Engineer: The target is the RecA-dependent nuclease (recombination enhancement protein) of an uncultured Caudovirales phage: MTKSEKEYYGKLARLGCILCRQNGIKNIEDSPTEIHHIRKFGGKRENAECIPLCAYHHRLGNSSIHLLGRKGFLRYWALSEYDLLEKVQELLNDHN

The starting binder is this nanobody, numbered sequentially: QVQLVEYGGGSVQAGGYLRLSCVASGSTSRINTMGWYRQAPGKERELVASIVGLDYTKYADSVKGRFTISRDNAKNTVYLQMNSLKPEDTAVYYCAAKRFFSNSFDYWGQGTQVTVSS

Predicted starting complex, target first:
Amino acid sequence: MTKSEKEYYGKLARLGCILCRQNGIKNIEDSPTEIHHIRKFGGKRENAECIPLCAYHHRLGNSSIHLLGRKGFLRYWALSEYDLLEKVQELLNDHN
Amino acid sequence: QVQLVEYGGGSVQAGGYLRLSCVASGSTSRINTMGWYRQAPGKERELVASIVGLDYTKYADSVKGRFTISRDNAKNTVYLQMNSLKPEDTAVYYCAAKRFFSNSFDYWGQGTQVTVSS
């Protein structure tokens, strides 16, 4: 992992879970922020296409991207992974 | 660029029920929060219920246990099931929506009248 990637992941972790932020709350159960890499169909993960999610929204909860999958997540939240990515990038860039 | 249209208002006797619906059209992508407000004559508009995606719900204390908000994101529609209606629930009910991370509800319907007779 490059120095640039470590700095980027650190910025993501400091944002906290992007879905918890939408609801005005801290990460569920003070869980750590995990880095979800957005997967393209039939392709490898993109290093620059990742979003910060707490463990519950990432993997463990019934509303998680891992449990619901891409289409289920969109249906459940009315937001795609890429909608979340765009907002994350906006938050990071607005303070530069 | 988003239009909200409410359906299902009307008059009922106390103890009755109504189901409101609100259909969003136009540029509806990224509208992840929808809700219902109401305004009685001479009073300020108040939140009745809101829902984020299909997940987090919020209700005014005066309607908890009687009203249920639900949503069909594929149809861009939000519903309010109103049970055990009381005369105090009489108001114009407004559908509202906001985009992801917006600070406030940006889109409002024209409202639908709900009248509950004793």
């Amino acid at each position: 992992m490059t120095k640039s990637e470590k700095e980027y992941y650190g910025k993501l972790a400091r944002l906290g879970c992007i879905l918890c932020r939408q609801n005005g709350i801290k990460n569920i159960e003070d869980s750590p922020t995990e880095i979800h890499h957005i997967r393209k169909f039939g392709g490898k993960r993109e290093n620059a296409e990742c979003i910060p999610l707490c463990a519950y929204h990432h993997r463990l909860g019934n509303s998680s991207i891992h449990l619901l999958g891409r289409k289920g997540f969109l249906r459940y939240w009315a937001l795609s992974e890429y909608d979340l990515l765009e907002k994350v990038q906006e938050l990071l860039n607005d303070h530069n | 660029q988003v239009q909200l249209v409410e359906y299902g208002g009307g008059s009922v006797q106390a103890g009755g029920y109504l189901r409101l619906s609100c259909v969003a059209s136009g540029s509806t992508s990224r509208i992840n929060t929808m809700g219902w407000y109401r305004q009685a004559p001479g009073k300020e508009r108040e939140l009745v219920a809101s829902i984020v995606g299909l997940d987090y719900t919020k209700y005014a204390d005066s309607v908890k246990g009687r009203f249920t908000i639900s949503r069909d994101n594929a149809k861009n529609t939000v519903y309010l099931q109103m049970n055990s209606l009381k005369p105090e629930d009489t108001a114009v009910y407004y559908c509202a929506a906001k985009r992801f991370f917006s600070n406030s509800f940006d889109y409002w319907g024209q409202g639908t009248q709900v009248t509950v007779s004793s």

Analyst: The structures and binding effects here are model predictions, so experiments might show something different.

Engineer: How would binding shift if the binder took on Phe101→Tyr, in CDR3?

Analyst: It is predicted to stay about the same. Phenylalanine rests against the target's Lys87, while tyrosine, the same ring with a hydroxyl added, only grazes it. The hydroxyl seems to bring no net benefit, and the starting design remains our reference, the best so far.

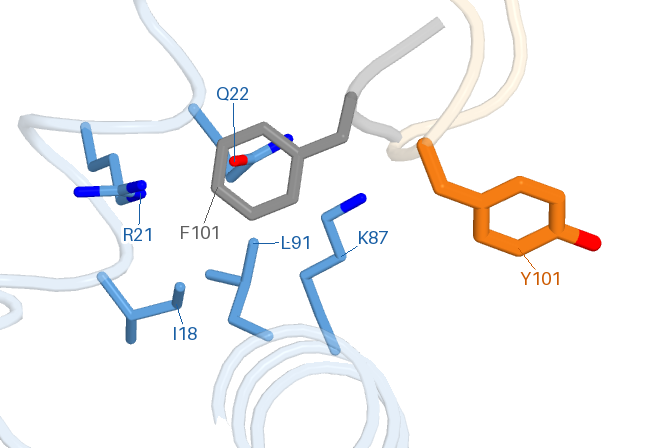
Phe101→Tyr is shown near the target's Arg21, Gln22 and Lys87, with the old side chain gray, the new one orange and target residues blue. Here and below, any dashes link polar atoms that lie close in one sampled model; a bond that most other predictions lack is treated as absent in the text.

Engineer: What do Asn32→Gly in CDR1 and Leu54→Trp in CDR2 do to complex formation?

Analyst: They are predicted to disfavour it. In the reference, Asn32 lies against the target's Leu79, and Leu54 meets the target's Tyr76 through both packing and a hydrogen bond between backbones. The mutant cannot be placed reliably on the target, so its contacts are unknown. Either the side chain lost at 32 or the bulk added at 54 could be responsible.

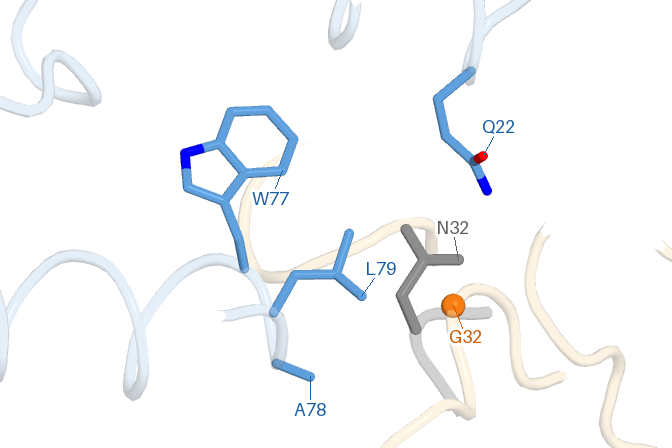
Asn32→Gly is shown near the target's Gln22, Ala78 and Leu79, with the mutant laid onto the reference pose.

Engineer: Good or bad for binding: Arg30→Ser with Asn32→Asp, both in CDR1?

Analyst: Bad, by the prediction. Arg30 forms salt bridges with the target's Asp83 and Glu86, and Asn32 touches its Leu79. No dependable bound arrangement emerges for the mutant. Removing a positive charge and adding a negative one near an acidic patch may be unfavourable, though neither replacement is isolated.

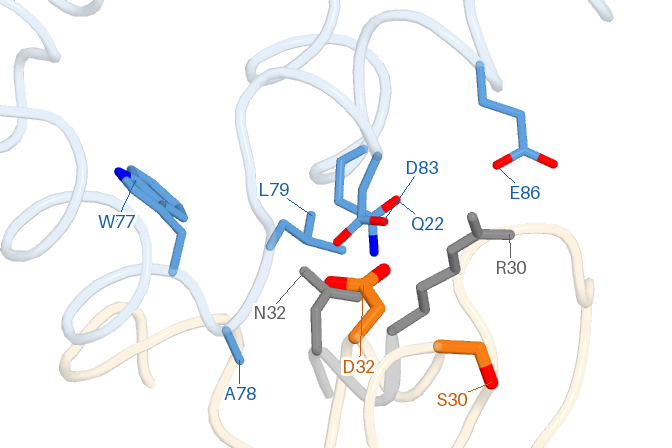
Arg30→Ser and Asn32→Asp are shown near the target's Leu79, Asp83 and Glu86, with the mutant laid onto the reference pose.

Engineer: Should Leu54→Val and Asp55→Glu, in CDR2, go into the affinity-maturation round?

Analyst: No; they are predicted to undermine binding. Both original residues lean on the target's Tyr76 and hydrogen-bond to it, Leu54 through its backbone. Valine is shorter and branches nearer the backbone, while glutamate moves the acid one carbon outward. Even these conservative changes may upset the fit, but the mutant's placement is too uncertain to tell.

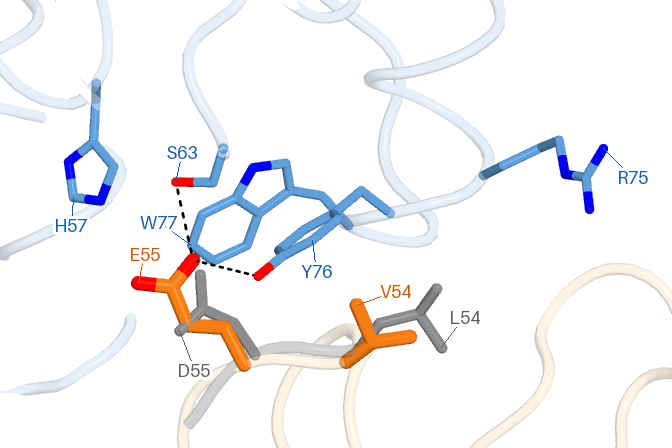
Leu54→Val and Asp55→Glu are shown with the target's Arg75, Tyr76 and Trp77.

Engineer: Does Tyr56→Leu in CDR2, with Phe100→Asn in CDR3, do anything to binding at all?

Analyst: Yes, it weakens predicted binding. Tyr56 hydrogen-bonds to the target's His57 and touches its Trp77. Phe100 nestles among the target's Gln22, Leu79, Leu84 and Lys87. A small polar asparagine would plausibly fill that partly greasy site poorly, but with paired changes and no trustworthy structure for the mutant, that remains an inference.

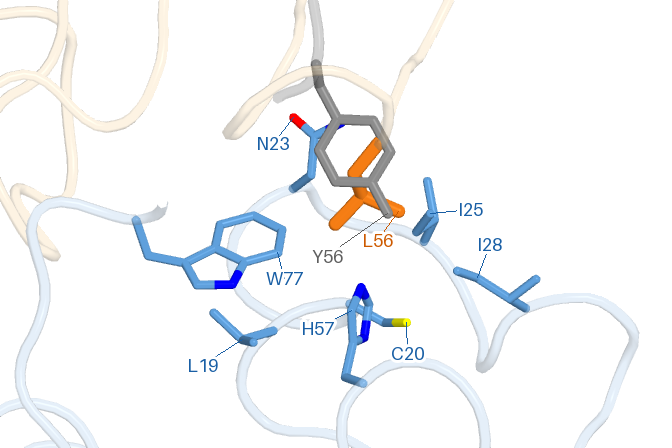
Tyr56→Leu is shown with the target's Asn23, His57 and Trp77.

Engineer: Does Thr33→His in CDR1, with Asp55→Leu in CDR2, weaken binding?

Analyst: Yes, it is predicted to. Thr33 has no lasting contact with the target, whereas Asp55 makes a hydrogen bond to the target's Tyr76 that a leucine side chain cannot supply. That loss could contribute, as could the larger histidine. How this mutant sits on the target is unresolved.

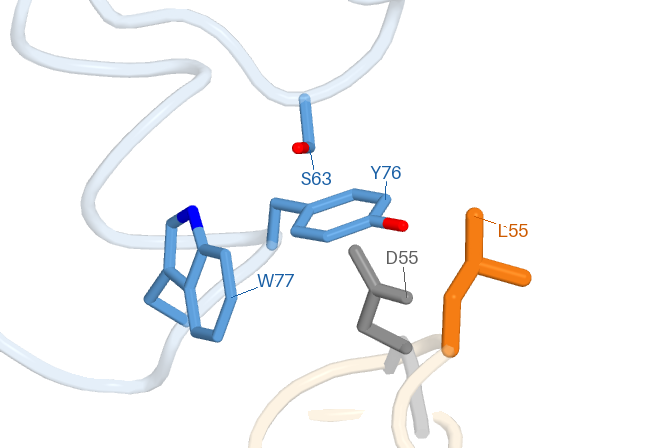
Asp55→Leu is shown with the target's Ser63, Tyr76 and Trp77.

Engineer: How would binding shift with Val52→Trp and Asp55→Tyr, both in CDR2?

Analyst: It would be expected to weaken. Val52 fits against the target's Asn23 and Trp77, and Asp55 against its Tyr76. Large aromatic rings may crowd this part of the interface, although there is no reliable mutant complex to confirm it. The starting design is still the reference.

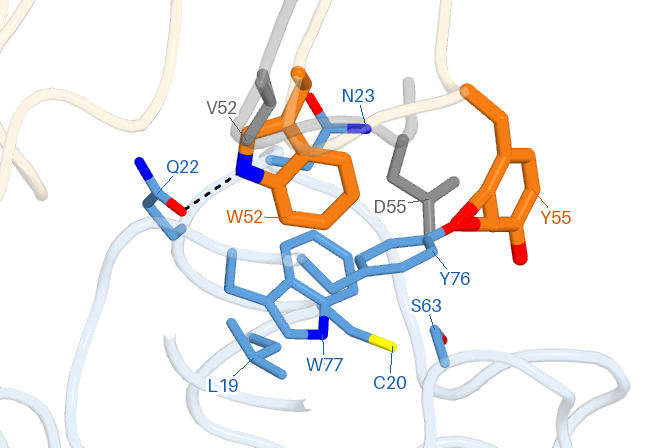
Val52→Trp and Asp55→Tyr are shown with the target's Asn23, Tyr76 and Trp77.

Engineer: Predict the effect on complex formation of Thr28→Ile in CDR1 with Phe101→Leu in CDR3.

Analyst: Complex formation is predicted to be favoured, and this mutant becomes the reference. Position 28 makes no consistent target contact before or after. Where Phe101 rests on the target's Lys87, Leu101 also reaches its Arg21 and Gln22, and the binder's Phe100 gains contact with the target's Leu19. A flexible aliphatic side chain may settle against these helical residues better than a flat ring, though Ile28 could contribute indirectly. The gain comes despite losses in CDR2: Val52 loosens from the target's Trp77, and Tyr56 loses its hydrogen bond to the target's His57.

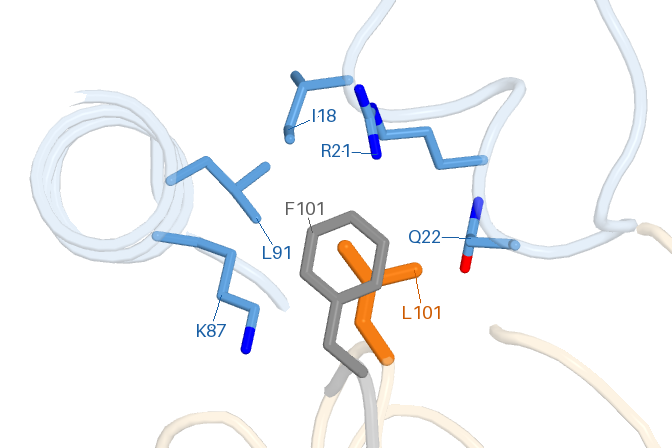
Phe101→Leu is shown with the target's Arg21, Gln22 and Lys87.

Engineer: Is Ser29→Met in CDR1, with Val52→Phe in CDR2, good or bad for binding?

Analyst: Very bad, according to the prediction. In the reference, Ser29 has no persistent target contact, and Val52 only brushes the target's Gln22 and Trp77. Such light contacts do not explain the large drop, and the mutant has no credible placement. As with tryptophan earlier, position 52 may lack room for a ring, but each ring comes with a second replacement.

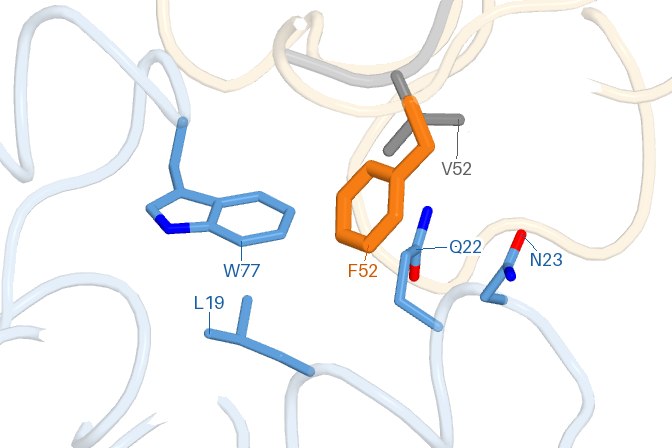
Val52→Phe is shown with the target's Gln22, Asn23 and Trp77.

Engineer: Do Phe100→Leu and Leu101→Ile, in CDR3, belong in the affinity-maturation round?

Analyst: No; they are expected to undermine binding severely. Phe100 sits among the target's Ile18, Leu19, Gln22, Leu79, Leu84 and Lys87, while Leu101 lies along its Arg21, Gln22 and Lys87. The mutant's contacts cannot be assigned with confidence. Both new residues are hydrophobic, so shape seems to matter: leucine lacks the ring's broad face, and isoleucine branches closer to the backbone.

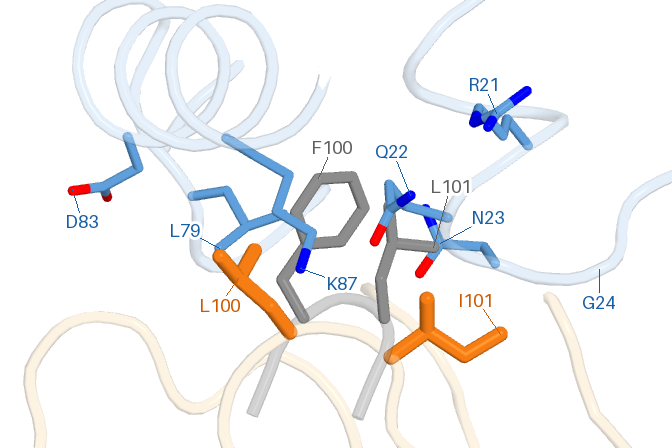
Phe100→Leu and Leu101→Ile are shown with the target's Arg21, Gln22, Leu79 and Lys87.

Engineer: Do Ser29→Thr in CDR1 and Leu54→Ile in CDR2 affect binding at all?

Analyst: Yes, they greatly weaken it in the prediction. Ser29 has no stable hold on the target, but Leu54 presses against the target's Tyr76 and bonds to its backbone. The mutant yields no convincing complex. Isoleucine, like valine earlier, branches at the first side-chain carbon and might disturb that backbone pairing, though Thr29 cannot be ruled out.

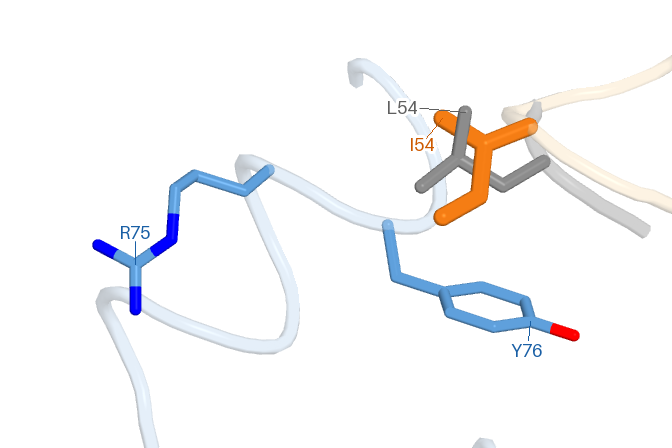
Leu54→Ile is shown with the target's Arg75 and Tyr76.

Engineer: Does Arg30→Gly with Thr33→Val, both in CDR1, weaken binding?

Analyst: No, it is predicted to strengthen it, and both replacements join the reference. Arg30's salt bridges to the target's Asp83 and Glu86 disappear, but the Gly30 backbone now hydrogen-bonds to that same Asp83, as does the binder's Ser29. The binder's Asn32 also gains packing against the target's Ala78. Glycine may let the loop approach more closely, outweighing salt bridges that often contribute little when exposed to water. Neither residue at 33 engages the target steadily, but valine could still help shape the loop.

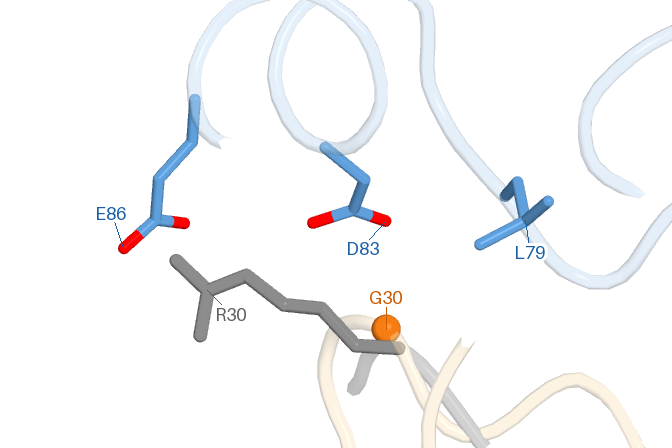
Arg30→Gly is shown with the target's Leu79, Asp83 and Glu86.

Engineer: How would binding shift if the binder took on Asp55→Leu by itself?

Analyst: It is predicted to weaken. Leucine keeps this CDR2 position against the target's Tyr76 and Trp77 and adds contact with its Ser63, while the binder's Tyr56 regains the target's Trp77. However, aspartate's hydrogen bond to the target's Tyr76 is gone. That polar link appears to be worth more than the extra packing, so Asp55 stays.

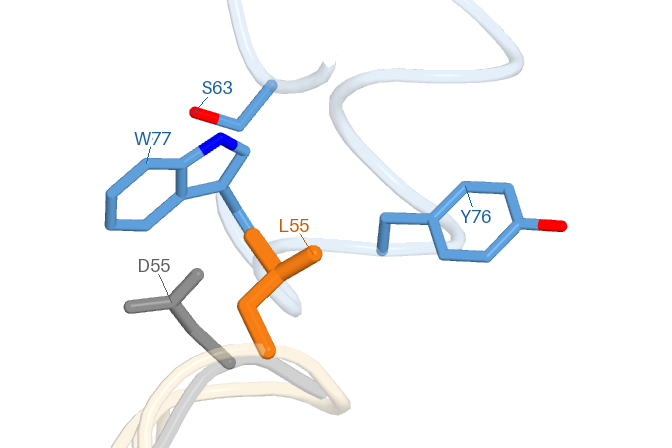
Asp55→Leu is shown beside the target's Ser63, Tyr76 and Trp77.

Engineer: What is the prediction for complex formation with Tyr56→Gln, in CDR2?

Analyst: It is predicted to be favoured, so Gln56 enters the reference. Tyrosine and glutamine both merely skim the target's Asn23. The gain belongs to this single replacement, but the contacts do not explain it.

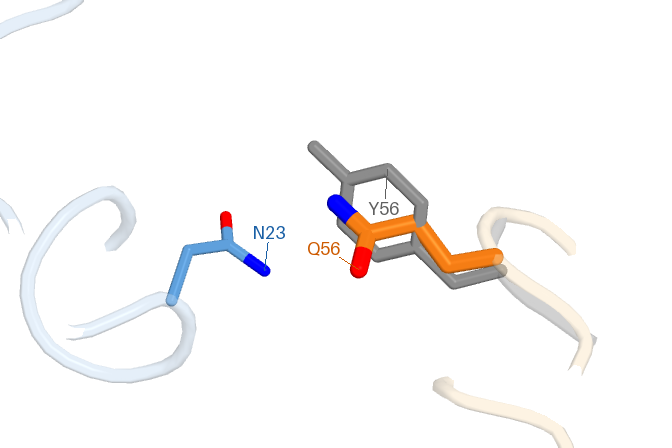
Tyr56→Gln is shown with the target's Asn23.

Engineer: Good or bad for binding: Asn32→Ile, in CDR1?

Analyst: Bad, with a large predicted loss. In the reference, Asn32 hydrogen-bonds to the target's Gln22 and rests on its Ala78 and Leu79. Isoleucine touches the target's Gln22, Trp77 and Leu79, but has no amide to make that bond. New backbone hydrogen bonds link the binder's Gly30 and Leu101 to the target's Ala78 and Gln22, respectively, while the binder's Val52 loses the packing it has in this reference against the target's Trp77. The interface seems to rearrange without making up for the small polar side chain.

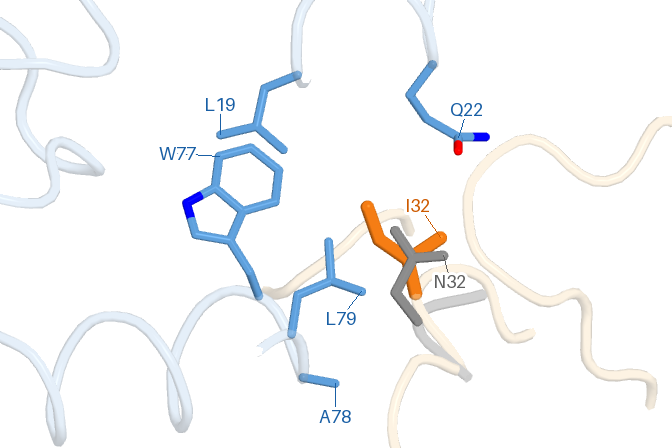
Asn32→Ile is shown with the target's Gln22, Trp77, Ala78 and Leu79.

Engineer: Should Leu101→Tyr, in CDR3, go into the affinity-maturation round?

Analyst: No; modelled binding falls sharply. Tyrosine retains leucine's contacts with the target's Arg21, Gln22 and Lys87, adds a hydrogen bond to that arginine and reaches the target's Leu91, so the contacts alone do not account for the loss. Since tyrosine and phenylalanine fare alike in the starting design, an aromatic ring may simply suit this site less well than leucine.

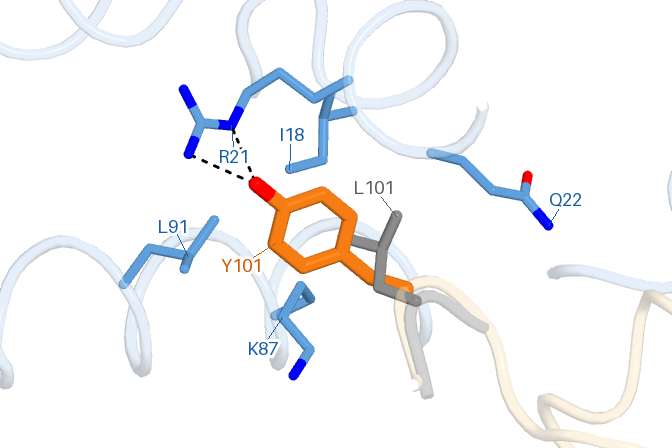
Leu101→Tyr is shown with the target's Arg21, Gln22, Lys87 and Leu91.

Engineer: Does Gly30→Thr in CDR1, with Gly53→Met in CDR2, do anything to binding?

Analyst: Yes, it is predicted to weaken it greatly. The Gly30 backbone bonds to the target's Asp83, and Gly53 lies just within reach of its Tyr76 and Trp77. The mutant's position on the target is uncertain. Glycine allows tight approaches and unusual backbone angles, so adding a side chain at either site could distort a loop.

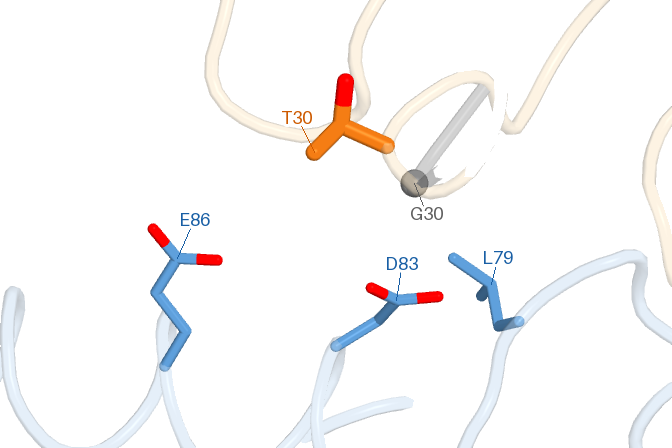
Gly30→Thr is shown near the target's Leu79, Asp83 and Glu86, with the mutant laid onto the reference pose.

Engineer: Which design comes out best overall?

Analyst: The one carrying Thr28→Ile, Arg30→Gly, Thr33→Val, Tyr56→Gln and Phe101→Leu. It is predicted to bind far better than the start, with moderate confidence in its modelled interface. Its sequence is: QVQLVEYGGGSVQAGGYLRLSCVASGSISGINVMGWYRQAPGKERELVASIVGLDQTKYADSVKGRFTISRDNAKNTVYLQMNSLKPEDTAVYYCAAKRFLSNSFDYWGQGTQVTVSS

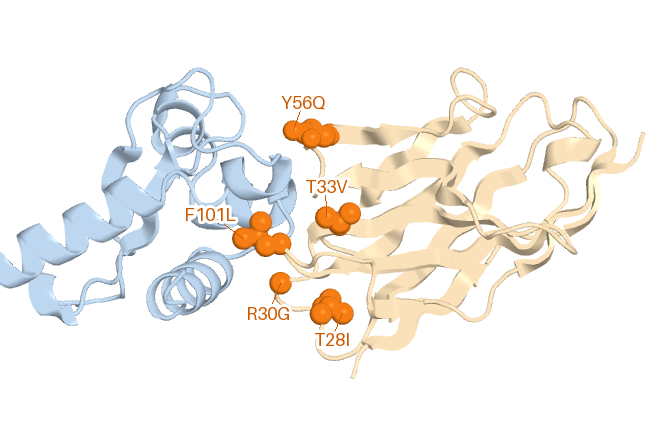
The whole final complex is shown with the target pale blue, the binder pale orange and the side chains that differ from the start as orange spheres.

Engineer: What does this target want from a binder?

Analyst: The predictions favour hydrophobic side chains of particular shapes in CDR3. The ring of Phe100 fills the site around the target's Ile18, Leu19, Leu79 and Leu84, and the aliphatic Leu101 lies against its Arg21, Gln22 and Lys87.

In CDR1 they favour small residues that make hydrogen bonds: Ser29 and the Gly30 backbone to the target's Asp83, and Asn32 to its Gln22. In CDR2, compact Val52 meets the target's Trp77, while the Leu54 backbone and polar Asp55 bond to its Tyr76. Glutamine is preferred over tyrosine at binder position 56, for unclear reasons. The framework's Asn73 bonds to the backbone of the target's Arg75, though no mutant tests its importance.

The clearest things to avoid in the binder are isoleucine at 32, leucine at 55 and tyrosine in place of Leu101, each predicted to hurt by itself despite making new contacts. Rings at 52, valine or isoleucine at 54, smaller residues at 100, and threonine at 30 with methionine at 53 also look unfavourable, though that evidence comes only from paired replacements.